Target, an HSP20 family protein from Verrucomicrobiota: MTNAIADQLQRLHFASVGMPPAAWHPAVNVYAYADRLEVCVELAGVPKSEIEIEVEARRLSIRGERMAPERGCDRPPCGRLLVMEITDGAFERVLNLPVDVRVENAQATQENGMVWITLPRALA

Starting nanobody, numbered sequentially along the chain: EVQLVESGGGLVQAGGSLRLSCAASGFTSPPYIMTWYRQAPGKEREWVAAIRPSGSSRYADSVKGRFTISRDNSKNTVYLQMNSLKPEDTAVYYCNVQDSGGDPITNFYWGQGTQVTVSS

Backbone model:
Amino acid sequence: MTNAIADQLQRLHFASVGMPPAAWHPAVNVYAYADRLEVCVELAGVPKSEIEIEVEARRLSIRGERMAPERGCDRPPCGRLLVMEITDGAFERVLNLPVDVRVENAQATQENGMVWITLPRALA
Amino acid sequence: EVQLVESGGGLVQAGGSLRLSCAASGFTSPPYIMTWYRQAPGKEREWVAAIRPSGSSRYADSVKGRFTISRDNSKNTVYLQMNSLKPEDTAVYYCNVQDSGGDPITNFYWGQGTQVTVSS
């Protein structure tokens, strides 16, 4: 009886809090230069191999997944999560570009949790 | 040095099928994101399909249900099975690899392309 009541309360709690976010929305800055665009995406904690970058002449898409930050537990009992403010899970940003870019010359780097995408402009 | 070689293109009747291959060499480990793009005459290069090392795949709406991307990590090869081909699928198909093995730079490597022509 006591376990059944506890289980029911836990189910109601999850329902009232809602579903986990389906996706998070990484922040971006876009910088325009005479010969290129540079796009900076805030993706702390996302490994390079999990970042899918798709470039078209007027469109940039960035997709991937950020795993919850966990340090592991070698010896039970393990810690309990008390506050959860860091967003995890699937992410997607689709940007319409203000100028045509040269798809074949795109480059990306990752520095200090920021992903920089260089998109040379199709100027002539 | 990294090289991508596409093959399997050709001329096919509408409704037919082709299987494209892209062999990747020069990587120290399996490439991460492997992608097919295509470029029709007079148009910009467009994304078609992508596949992760896990085998998880995504498709452009225009090819969903007709095209299947797959990969063989032991051969560093990506495939594109194209079924129910339409004349609008006519294009040069390019293999693309997003390689993150060269820190801090993620390089995008391109093949030279293989022609697919679909006649009505």

The site spans a short target helix (K48 to E50), a strand rich in glutamate (E52 to E56), neighboring R63, and a stretch from V103 to E111. The nanobody's CDR2 faces the glutamates, its CDR3 reaches from the helix to the strand around target A108, and framework residues complete the interface. All structures and binding effects here are computed, not measured. Each trial alters the template, meaning the best design so far.

## Trial 1: Q98V and S100Q

In CDR3, Q98 hydrogen-bonds to the backbone of target I51 and I53, while S100 lies against target K48 with a backbone hydrogen bond. The Q98V and S100Q pair severely compromises predicted affinity. No reliable pose emerges. Valine cannot replace the hydrogen bonds of a glutamine side chain, a plausible cause, though S100Q may also contribute.

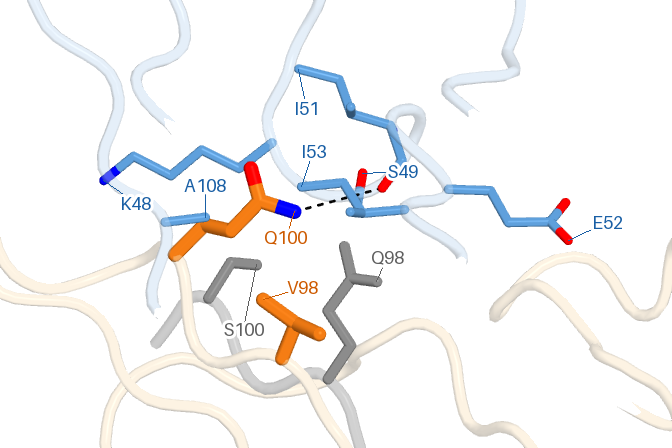
Q98V and S100Q near target K48, I51 and I53, with old side chains gray, new ones orange and target residues blue. Each close-up shows one of several predicted models, with close polar atoms joined by dashes; only those that persist from model to model count as bonds in the text.

## Trial 2: P104L and N107H

In CDR3, P104 forms a backbone-to-backbone hydrogen bond with target Q110, and N107 has no stable partner. Scored in the model, P104L with N107H comes out neutral, so the template stays. L104 only grazes the target, and H107 makes no lasting contact. Binder Y32 gains contacts with target S49 and E50, perhaps offsetting the backbone bonds lost at binder positions 47, 100 and 104.

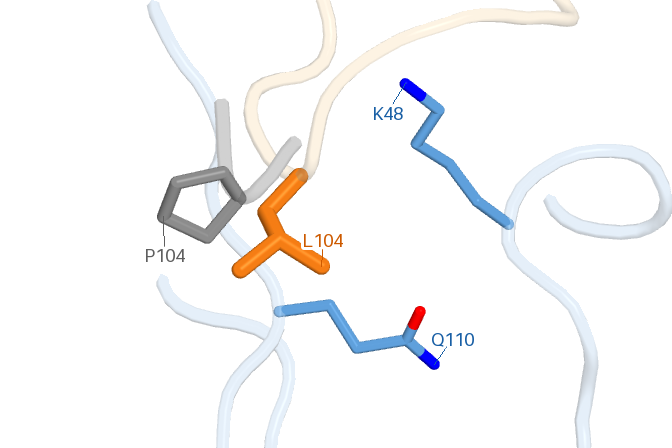
P104L beside target K48 and Q110.

## Trial 3: R58L

R58 in CDR2 forms salt bridges with target E52 and E54 and rests against target R63, despite their shared charge. Against the template, R58L likely loses on binding. The model cannot place the variant with confidence. Leucine removes both the charge and the reach of arginine, suggesting that pairing with the glutamates outweighs any repulsion from R63.

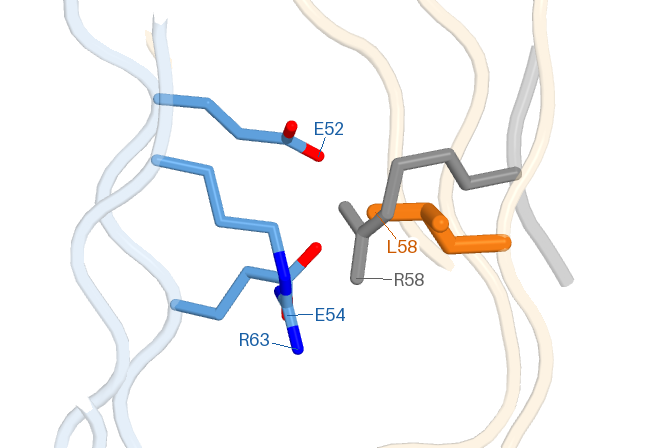
R58L with target E52, E54 and R63.

## Trial 4: N107S

N107S shortens a CDR3 side chain that has no steady hold on the target. The takeaway is that predicted binding holds steady, and the substitution is not kept. Serine finds no partner either. Binder S100 adds a hydrogen bond to the backbone of target K48, without evident benefit.

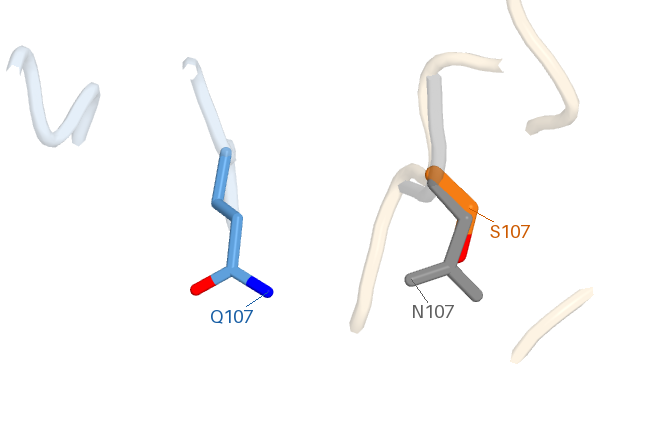
N107S near target Q107.

## Trial 5: N107K

N107K puts a long, positive side chain in place of the same unengaged asparagine. The substitution spares predicted affinity and leaves the template as it is. Lysine also stays free of the target, while binder S100 loses touch with target K48. With histidine, serine and lysine all tolerated, this side chain probably contributes little.

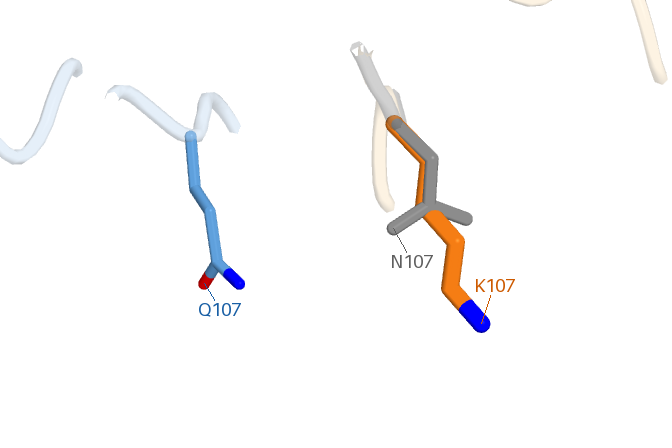
N107K near target Q107.

## Trial 6: R58Y and F108I

R58 bridges target E52 and E54, and F108 in CDR3 nestles against target I53 and A106. Scored together, R58Y and F108I give a large predicted loss. There is no trustworthy pose to inspect. Tyrosine cannot form salt bridges, and isoleucine may cover the nonpolar patch less fully than a phenyl ring, but the two effects cannot be separated.

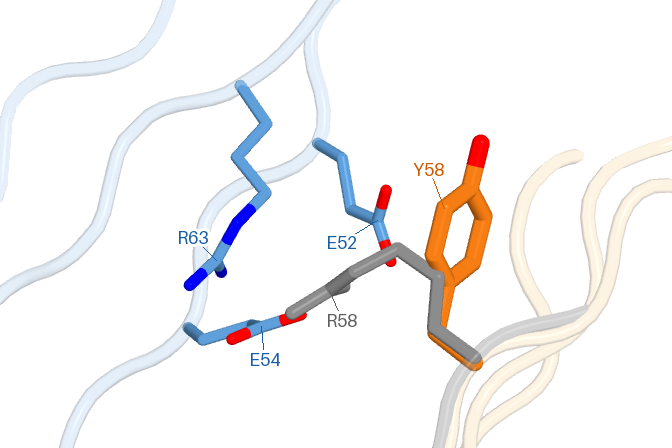
R58Y laid onto the template's pose, with target E52, E54 and R63.

## Trial 7: Y32S

Y32 in CDR1 makes no consistent target contact in the template. Against that design, Y32S likely ties on binding and is set aside. Serine touches target S49, while binder S100 loses its contacts with target K48. The aromatic ring appears dispensable.

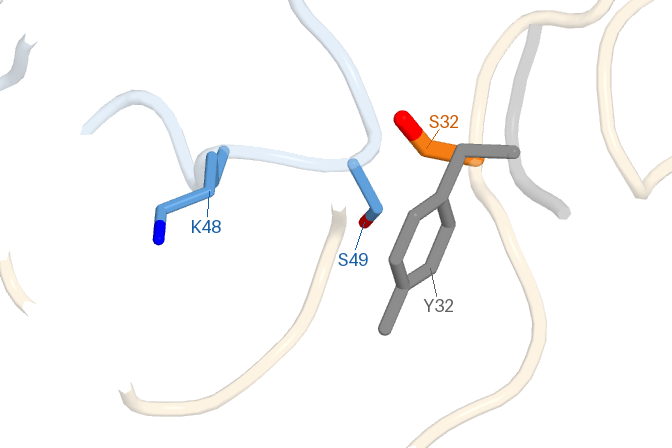
Y32S near target K48 and S49.

## Trial 8: I33V

I33 in CDR1 leans on target E52, and I33V trims it by one carbon. The takeaway is little change in expected binding, so isoleucine stays. Valine still reaches E52, which suggests the extra carbon is not needed. Binder Y32 and R52 gain contacts as S100 and P104 lose some.

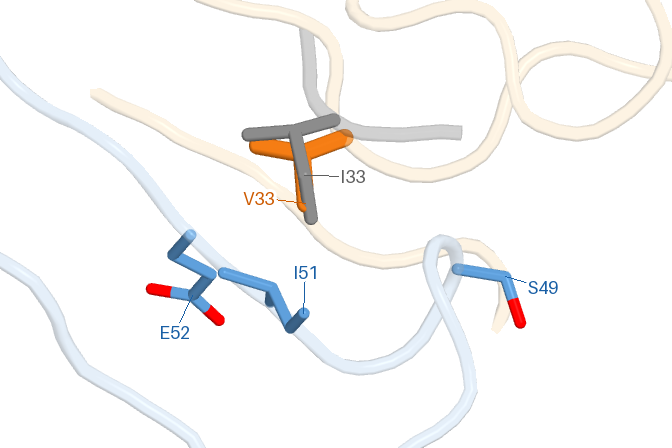
I33V with target S49, I51 and E52.

## Trial 9: S100T and T106E

S100 contacts target K48, and T106, also in CDR3, sits against target A108 with a hydrogen bond between their backbones. The S100T and T106E pair compromises predicted affinity. The variant has no dependable pose. A charged glutamate may suit the nonpolar alanine poorly, or threonine's branch may crowd the loop near K48.

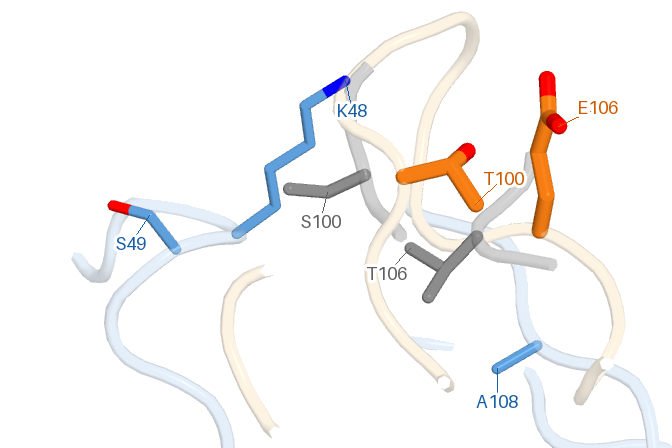
S100T and T106E with target K48, S49 and A108.

## Trial 10: G101S and I105D

In CDR3, G101 has no regular target contact, and I105 rests on target T109. Scored as a pair, G101S and I105D bring a predicted gain, and both enter the template. S101 remains unengaged. D105 gives up the T109 contact, and binder D105 and P104 now make backbone hydrogen bonds to target K48, while S100 loses its own. The loop may settle more favorably around the lysine, but D105 shows no salt bridge, and neither substitution can be credited alone.

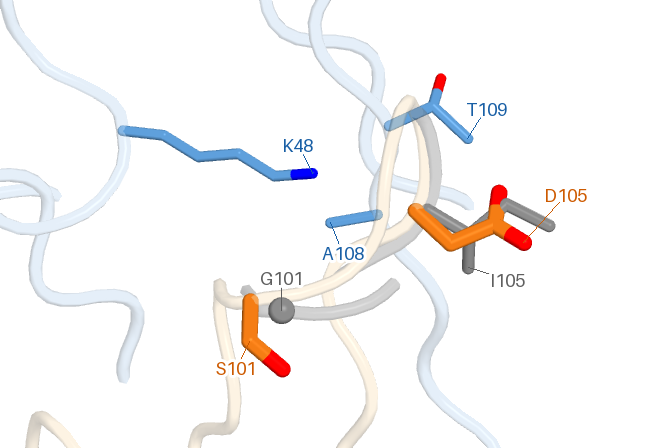
G101S and I105D with target K48, A108 and T109.

## Trial 11: S100L and F108D

In the updated template, S100 touches target K48, and F108 lies against target I53, Q107 and A108. Against this template, S100L with F108D likely loses heavily on binding. No convincing pose is found. Aspartate would put a charge on a largely nonpolar patch, which is usually costly, and the bulkier leucine may add to the penalty.

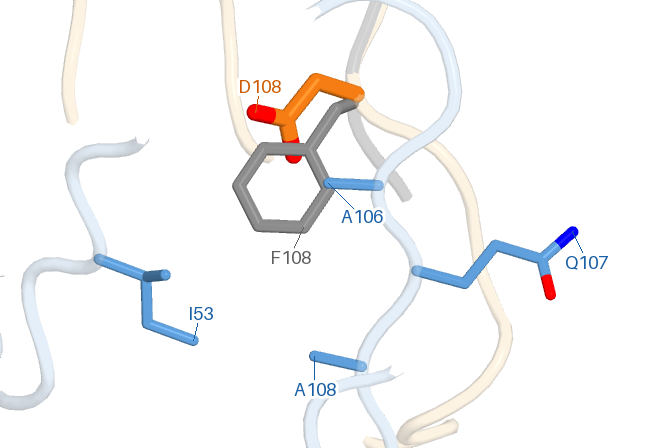
F108D laid onto the template's pose, with target I53, A106, Q107 and A108.

## Trial 12: R52K and S100D

R52 in CDR2 forms salt bridges with target E50 and E52 and hydrogen-bonds to the E50 backbone, while S100 rests on target K48. The takeaway for R52K with S100D is that predicted binding deteriorates. K52 only brushes target E50, E52 and G64. Binder D100 touches target K48 and S49 but forms no salt bridge. Arginine's broad guanidinium group may span partners that lysine's single amine cannot, although S100D could share the blame.

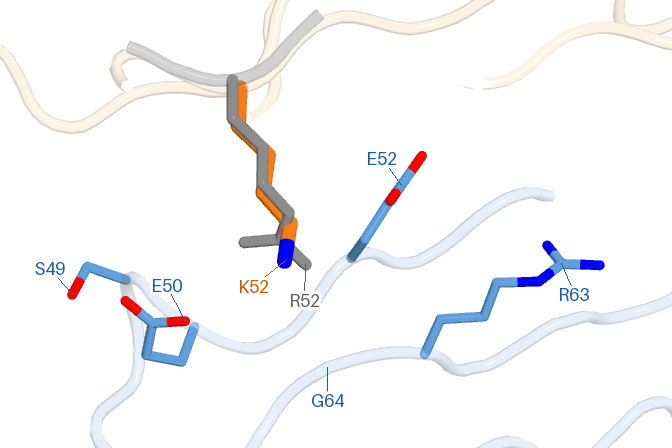
R52K with target E50, E52 and G64.

## Trial 13: S100I and F108Y

S100 again starts beside target K48, and F108 against target I53, Q107 and A108. The S100I and F108Y pair sharply compromises predicted affinity. The pose becomes too uncertain to interpret. Tyrosine keeps the ring, but its hydroxyl may be hard to accommodate, or isoleucine may not fit where serine does.

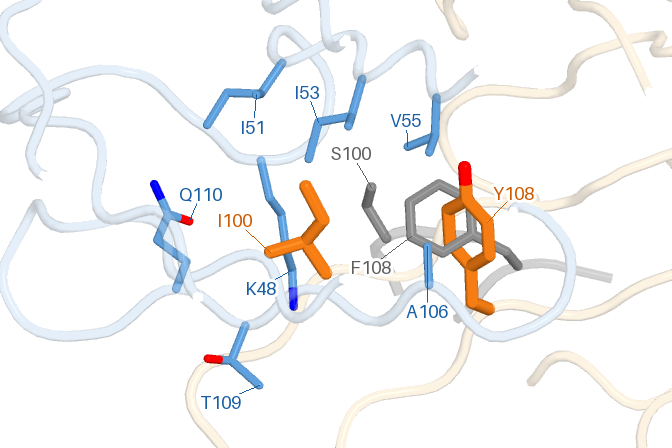
S100I and F108Y near target K48, I53 and A106.

## Trial 14: T106I

T106 lies against target A108, with the two backbones hydrogen-bonded. Scored alone, T106I is a predicted gain and joins the template. Isoleucine keeps both interactions and also reaches target K48. Binder D103 regains a salt bridge with K48 and P104 touches target T109, while D105 loses its backbone bond. Like threonine, isoleucine is beta-branched and suits an extended backbone, and its larger nonpolar surface probably fits better between the alanine and the lysine's hydrocarbon stem.

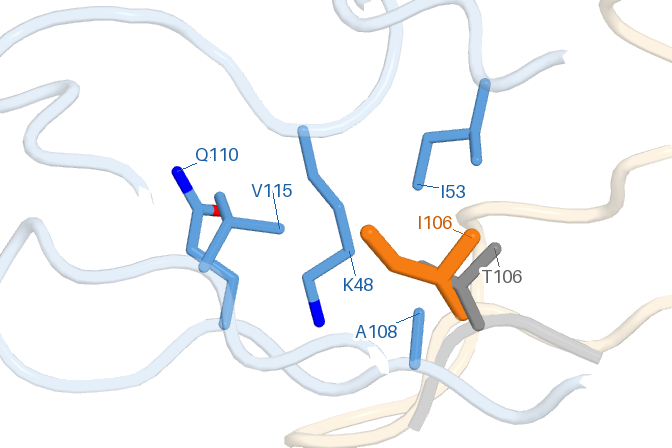
T106I with target K48, I53 and A108.

## Trial 15: R58W and P104H

R58 holds its salt bridges with target E52 and E54. P104 rests on target T109 and E111 and makes backbone bonds to target K48 and Q110. Against the template, R58W with P104H likely loses by a wide margin. Tryptophan still covers target E52, E54 and R63 and hydrogen-bonds to E54, but the salt bridges are gone. H104 bonds to Q110 and touches E111, but leaves K48 and T109, and binder D103 loses its salt bridge. The missing charge at position 58 is a likely factor, as in trial 3, though P104H may matter too.

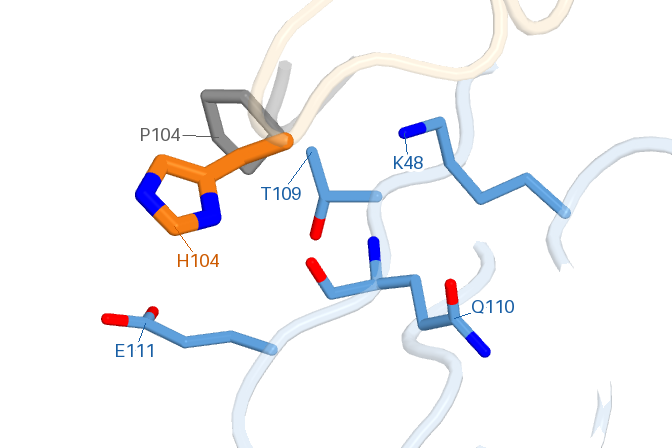
P104H with target K48, T109, Q110 and E111.

## What this target wants

The best design carries G101S, I105D and T106I. It is predicted to bind far better than the start, with moderate confidence in the modelled interface.

Final nanobody: EVQLVESGGGLVQAGGSLRLSCAASGFTSPPYIMTWYRQAPGKEREWVAAIRPSGSSRYADSVKGRFTISRDNSKNTVYLQMNSLKPEDTAVYYCNVQDSSGDPDINFYWGQGTQVTVSS

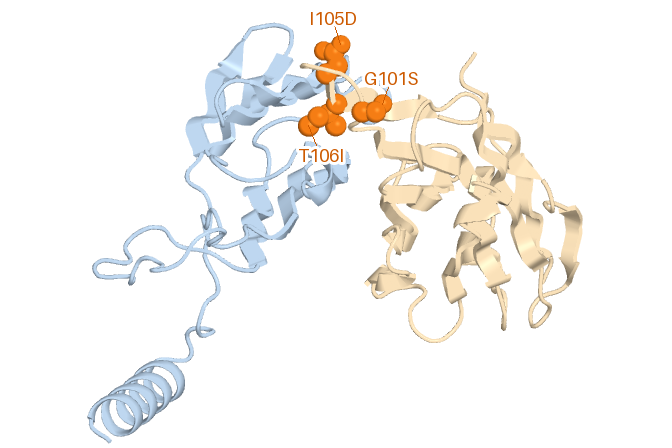
The final complex, with the target pale blue, the binder pale orange and the side chains changed from the start as orange spheres.

The predictions favor arginines at binder positions 52 and 58, facing the target's glutamates. The evidence is clearest at 58, where every uncharged replacement tried fares worse, including leucine alone. In CDR3, they favor isoleucine at 106 against target K48 and A108, and the S101 and D105 pair in a loop that engages K48 through its backbone and D103.

The modelled interface also rests on Q98 bonding to the target backbone, a small serine at 100 and phenylalanine at 108 over target I53. Replacing these is best avoided, though each was changed only alongside another residue. Framework Y37, W47 and W110 add hydrogen bonds and packing but are untested. Binder positions 32, 33 and 107 tolerate the substitutions tried, with no predicted gain.